Recognition of a 23S rRNA methyltransferase by a nanobody

This site on a 23S rRNA methyltransferase from Pseudomonadota is largely polar, with acidic and basic side chains mingled on loops beside a helix. Such groups are well solvated, so a binder must compensate for the water it displaces. All structures and binding effects described here come from a prediction model, not from experiment.

Target sequence: MSKGYSCVGLFNPKTPENVGSVMRAAGCYGVNSVYYTGTRYDLAKQFCTDTKNVHRDIPLIGVEDLKAVLPHGCVPVAVELTDDAKPLPDYKHPPRAFYIFGPEDGSLKKEITEFCRETIYVPTQGCMNLAAAVNVILYDRMAKGENFSNHK

Starting nanobody: EVQLVESGGGVVQPGGSLRLSCAASGFTFKGYSMSWVRQAPGKGPEWVSSIGYKGGYTLYADSVKGRFTISRDNSKNTLYLQMNSLRPEDTALYYCAKEHYGTEELDYSSQGTLVTVSS

Predicted structure:
Amino acid sequence: MSKGYSCVGLFNPKTPENVGSVMRAAGCYGVNSVYYTGTRYDLAKQFCTDTKNVHRDIPLIGVEDLKAVLPHGCVPVAVELTDDAKPLPDYKHPPRAFYIFGPEDGSLKKEITEFCRETIYVPTQGCMNLAAAVNVILYDRMAKGENFSNHK
Amino acid sequence: EVQLVESGGGVVQPGGSLRLSCAASGFTFKGYSMSWVRQAPGKGPEWVSSIGYKGGYTLYADSVKGRFTISRDNSKNTLYLQMNSLRPEDTALYYCAKEHYGTEELDYSSQGTLVTVSS
Repeated sequence: MSKGYSCVGLFNPKTPENVGSVMRAAGCYGVNSVYYTGTRYDLAKQFCTDTKNVHRDIPLIGVEDLKAVLPHGCVPVAVELTDDAKPLPDYKHPPRAFYIFGPEDGSLKKEITEFCRETIYVPTQGCMNLAAAVNVILYDRMAKGENFSNHK
Repeated sequence: EVQLVESGGGVVQPGGSLRLSCAASGFTFKGYSMSWVRQAPGKGPEWVSSIGYKGGYTLYADSVKGRFTISRDNSKNTLYLQMNSLRPEDTALYYCAKEHYGTEELDYSSQGTLVTVSS
């Protein structure tokens, strides 16, 4: 049945462990694709044991520019705690969404946030790990979906 | 109390141009995506265009694509709609609307601005 469409963009992620955790979440929530920019993950993954990609049906694609890969009809949504971000609990997810997350140790660049329709954040008392934020956003999307009761 | 005040409408011949403005107050304008909606006499509201909170994300209805340009100036709390190559079917009362997380419109003090395209 129709479940909408979602994809995830990771801006210049640093660690293979975080990206691996994101891919696990993507598999759990039926994300259609994951994109990333930068070279830090590519360099770091050369030194990892090859246990990644336990979620073989979800593409993980390195790209030069997240703006260039926005899927047709998707709404770009930044996920970052900023002065102009909106809290997740009141947010209504677009049927087709491209969620863009910043790096573990920094912020999204201005050109990325300008590209997005809005920025949302998860209201917490402290900093949230990249993969944890991805999980919370994707679960919230699923929980607010019209067909939530049809999942096990 | 959200206030949205539209201006810039008027009577124009087919093929003409107008620039609509929407002055916003009572909320943090720069944090919200905004839309233009129009309502022709005796018709229901029709979405025209939307713009993301920083101005880089824009969408247009097929009926206005290529002719209308949405923009915003967050330093002046103002939304704009540049309308070119106007047609008689563009005749309508034009409203700006604040989107609440992309799906909700608030229309507190909006009277709209009337655009009439006729020879």

Numbering runs sequentially along each chain and follows no antibody scheme. In the starting nanobody, the initial lead, the second binding loop (CDR2) makes most of the contacts. Its Tyr53 and Gly56 form main-chain hydrogen bonds with target Arg117 and Glu114, respectively, while Lys54 and Tyr57 pack alongside. In CDR1, Tyr32 and Ser33 meet target Lys86 and Arg117. In CDR3, Tyr101 lies against target Lys86, Pro87 and Asp90, and Thr103 against target Lys92.

1. Y32E/Y57L is predicted to diminish binding. The mutant cannot be placed reliably on the target. Losing the aromatic rings that cover target Lys86 (Tyr32) and Pro76 and Arg117 (Tyr57) is a plausible cause, though the two effects cannot be separated.

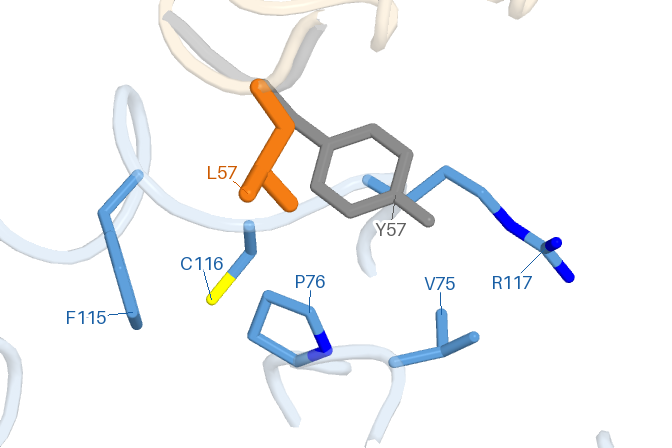
Y57L overlaid on the lead's pose near target Pro76 and Arg117, with the old side chain gray, the new one orange and target residues blue. These views use one predicted model apiece and draw its polar contacts as dashes; only those that persist from model to model count as bonds in the text.

2. Y32G/Y57H is expected to hurt binding. Glycine removes the side chain facing target Lys86, and histidine offers target Pro76 and Arg117 a smaller ring. No dependable pose emerges, suggesting that at least one tyrosine matters.

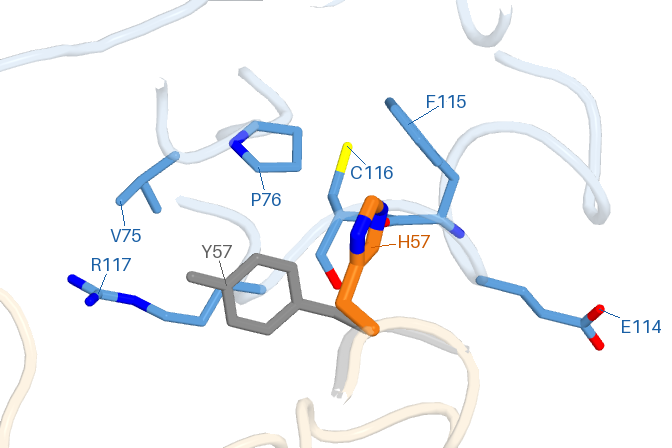
Y57H overlaid on the lead's pose, beside target Pro76, Glu114 and Arg117.

3. G56R/L106I is less likely to bind, by the model. Binder Leu106 has no lasting target contact, so suspicion falls on the loss of Gly56, whose backbone bonds to that of target Glu114. The mutant's own placement is uncertain.

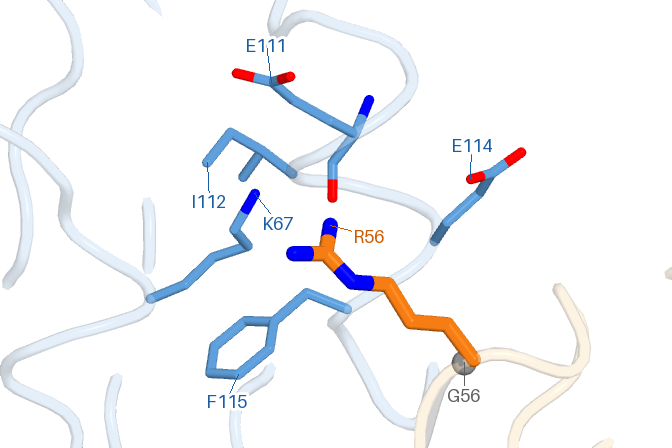
G56R overlaid on the lead's pose, near target Glu111, Glu114 and Phe115.

4. With G52W, predicted binding is reduced. Binder Gly52 only grazes target Cys116 and Arg117, and the mutant finds no convincing orientation. An indole probably needs more room than this part of CDR2 affords.

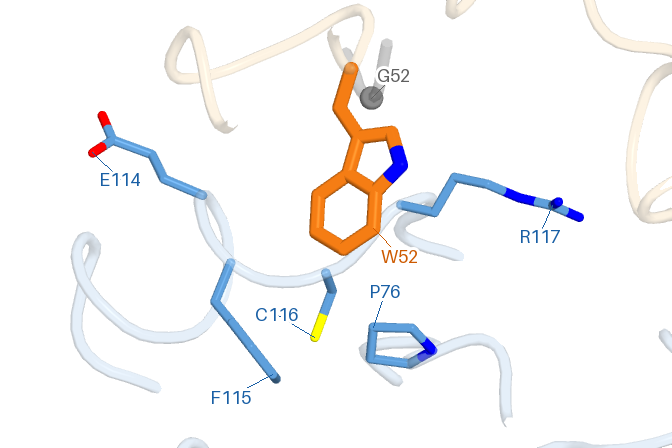
G52W with target Pro76, Cys116 and Arg117.

5. G56N is predicted to bind more weakly. Its geometry is unresolved, but glycine may permit a backbone conformation or a close approach that favors the hydrogen bond to target Glu114.

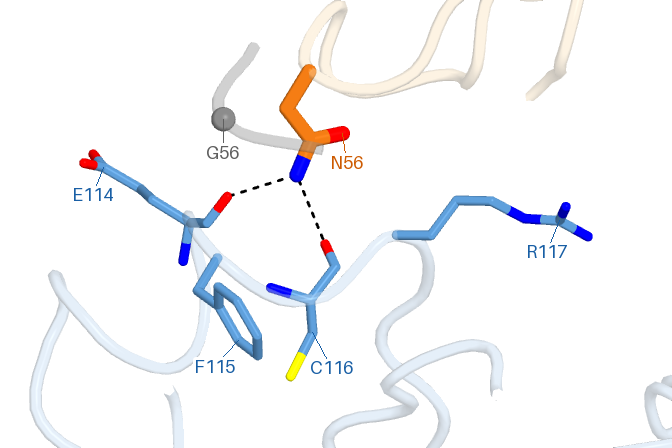
G56N beside target Glu114 through Arg117.

6. S33W/K54N is expected to weaken binding. It puts bulk where binder Ser33 meets target Arg117 and shortens the side chain that hydrogen-bonds to target Thr113. Either change could be responsible, and the model settles on no clear arrangement.

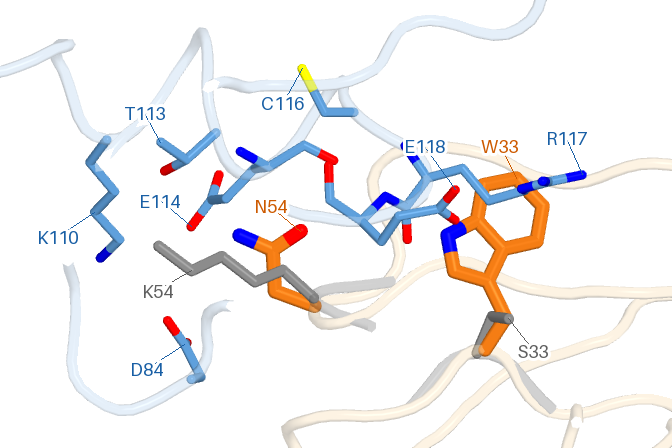
S33W/K54N overlaid on the lead's pose, with target Thr113, Glu114 and Arg117.

7. K54R is predicted to boost binding. Arginine keeps lysine's hydrogen bond to target Thr113 and its packing against Thr113 and Glu114, and adds a salt bridge to target Asp84. Its longer reach and broad guanidinium group probably let it serve both partners. Elsewhere, binder Lys30 pairs with target Asp83, and binder Tyr53 gains packing against target Thr119. This mutant becomes the current lead.

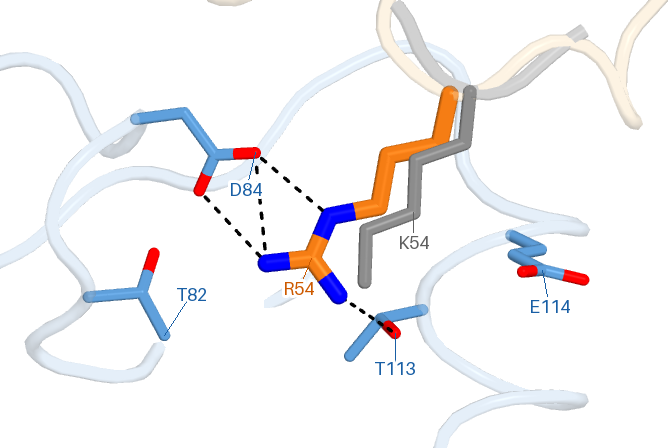
K54R among target Asp84, Thr113 and Glu114.

8. With G31S, predicted binding is greatly improved. In CDR1, glycine merely brushes target Asp84 and Lys86, whereas serine hydrogen-bonds to the Asp84 backbone, plausibly anchoring the loop. The pose also shifts: binder Lys30 settles against target Asp83, binder Tyr57 gains a main-chain hydrogen bond with target Glu114, and binder Thr103 leaves target Lys92. G31S joins K54R in the current lead.

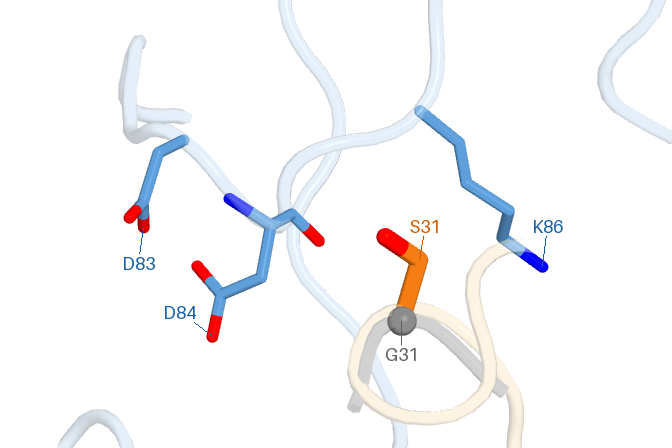
G31S with target Asp83, Asp84 and Lys86.

9. S33A/Y101N is predicted to bind more tightly. Alanine rests against target Arg117 as serine does. Binder Tyr101 by now has no persistent target contact, and asparagine makes none either, so the contacts do not explain the gain. Both mutations are carried forward.

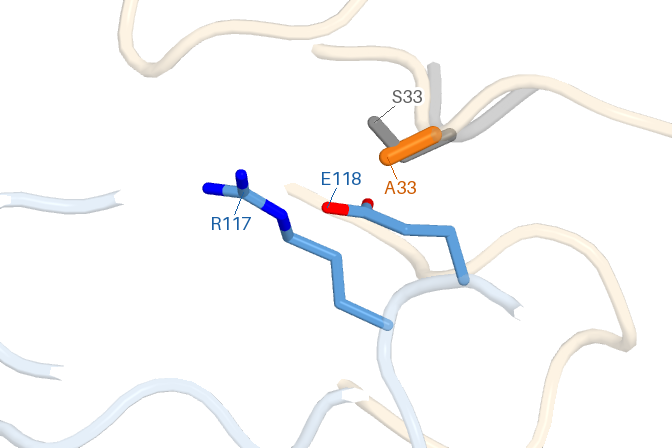
S33A beside target Arg117 and Glu118.

10. S31L/Y53L is far less likely to bind than the current lead, by the model, and has no trustworthy pose. Leucine's side chain cannot reproduce binder Ser31's hydrogen bond to target Asp84. It also lacks the ring and hydroxyl of binder Tyr53, which contacts target Asp84 and Cys116 through Thr119 and bonds to Thr113 and Thr119. Both losses may contribute.

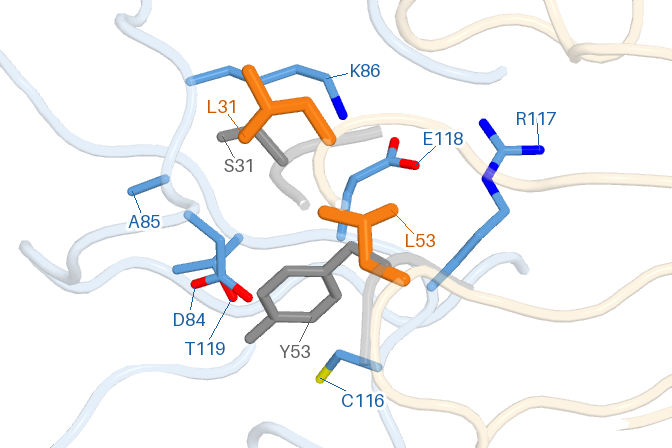
S31L/Y53L with target Asp84, Lys86, Arg117 and Thr119.

11. G52Q is predicted to diminish binding sharply. As with tryptophan, the complex is poorly defined. That a flexible polar side chain also fares badly suggests a shortage of space beside target Cys116 and Arg117.

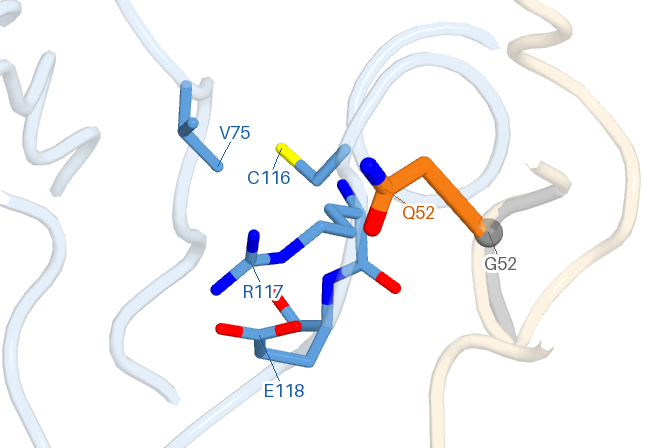
G52Q overlaid on the lead's pose, near target Cys116, Arg117 and Glu118.

12. K30S/S31G is expected to hurt binding severely. The salt bridge to target Asp83 and the hydrogen bond to the Asp84 backbone disappear, as does binder Tyr53's bond to target Thr113. New contacts form, from binder Gly31 and Asn101 to target Lys86 and from binder Glu99 and His100 to target Arg117, but apparently fail to compensate. The result agrees with mutant 8, although the share due to Lys30 is unknown.

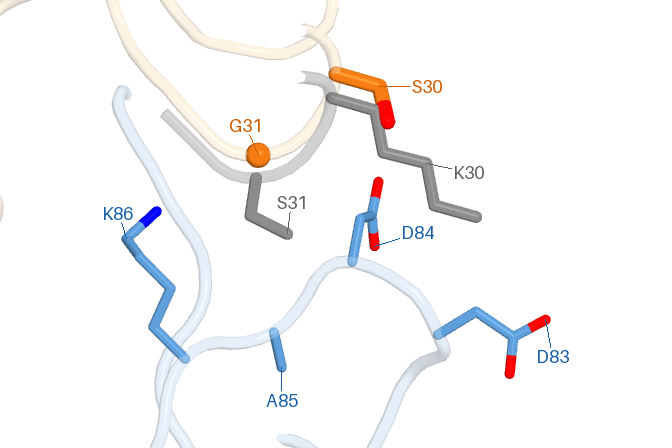
K30S/S31G beside target Asp83 through Lys86.

13. With Y53R, predicted binding is much reduced. Arginine retains the hydrogen bonds to target Arg117 and Thr119 and even forms a salt bridge with Asp84, but gives up packing against Cys116 and Arg117 and the bond to Thr113. Binder Ser31 also loses its bond to target Asp84, and binder Lys30 and Tyr57 lose some packing. An added charge pair seems a poor exchange for a well-seated ring.

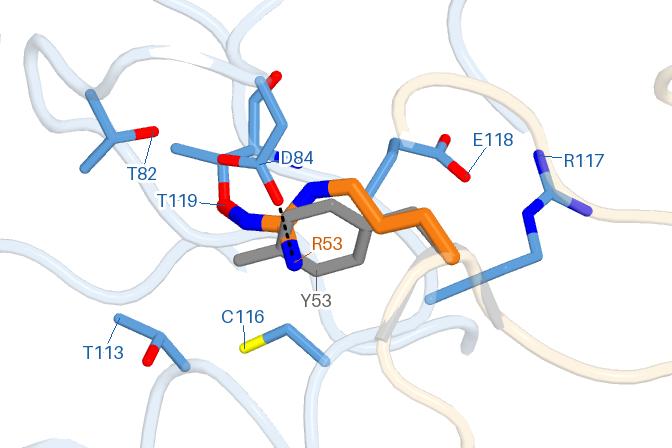
Y53R among target Asp84, Arg117 and Thr119.

14. G56N, now made in the current lead, is predicted to bind far more weakly. No reliable binding mode is found. The intervening mutations evidently do not relieve the preference for glycine opposite target Glu114.

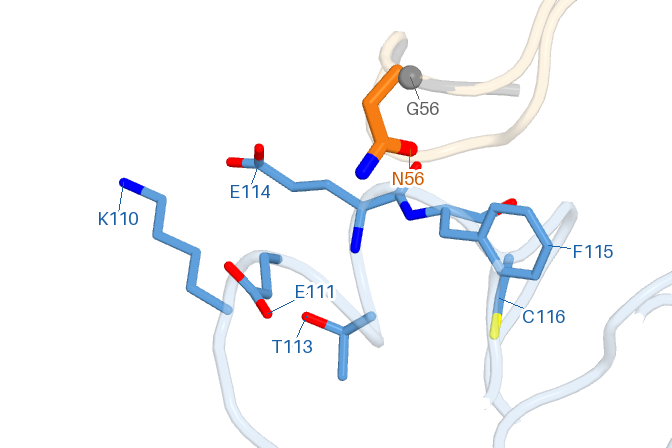
G56N overlaid on the lead's pose, near target Thr113, Glu114 and Phe115.

15. G56Y is expected to hurt binding. Tyrosine lies against target Glu114, but the main-chain hydrogen bond is lost. Binder Lys30, Tyr53 and Arg54 also lose packing against target Asp83, Cys116 and Glu114, respectively, as though the added side chain unseats the loops.

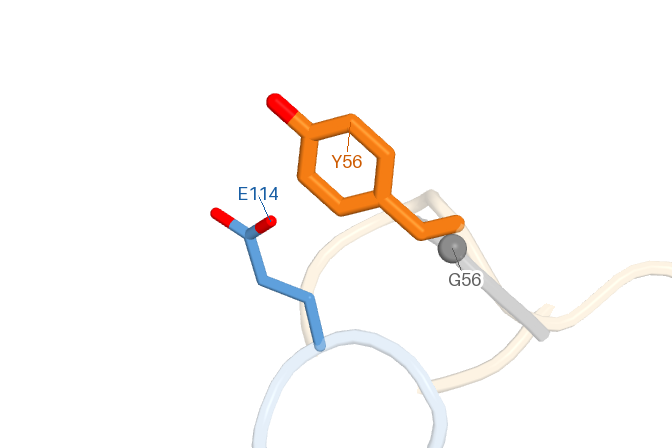
G56Y with target Glu114.

16. A33Y is much less likely to bind, by the model. Alanine fits against target Arg117, whereas the tyrosine mutant cannot be positioned with confidence. Crowding is the likely reason, consistent with the tryptophan in mutant 6.

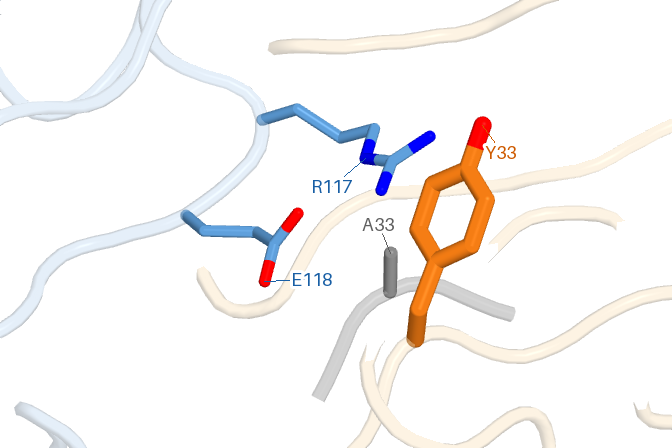
A33Y beside target Arg117 and Glu118.

The best design overall is mutant 9, which carries G31S/S33A/K54R/Y101N. Its interface is modelled with confidence, and its predicted binding is far better than that of the starting nanobody.

Final nanobody: EVQLVESGGGVVQPGGSLRLSCAASGFTFKSYAMSWVRQAPGKGPEWVSSIGYRGGYTLYADSVKGRFTISRDNSKNTLYLQMNSLRPEDTALYYCAKEHNGTEELDYSSQGTLVTVSS

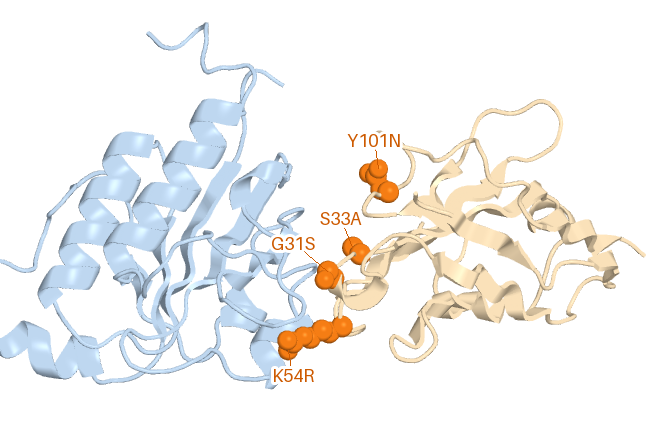
The final complex, with the target pale blue, the binder pale orange and side chains that differ from the start as orange spheres.

For this target, the predictions favor a binder whose CDR2 lies backbone to backbone with target Glu114 and Arg117. On the binder, this calls for tyrosine at 53, combining broad packing with hydrogen bonds, and arginine at 54, linking target Asp84 and Thr113. In CDR1, they favor the small hydroxyl-bearing Ser31 against the target Asp84 backbone. Binder Lys30, paired with target Asp83, and the aromatic Tyr32 and Tyr57 appear worth keeping, though each is changed only in double mutants. Binder Glu99 forms a salt bridge with target Lys86 whose value is untested.

The predictions also favor small residues where the chains seem to approach closely: glycine at binder positions 52 and 56, and alanine or serine at 33. They weigh against adding bulk at these positions, and against trading the Tyr53 ring for a charge, even one that finds a partner.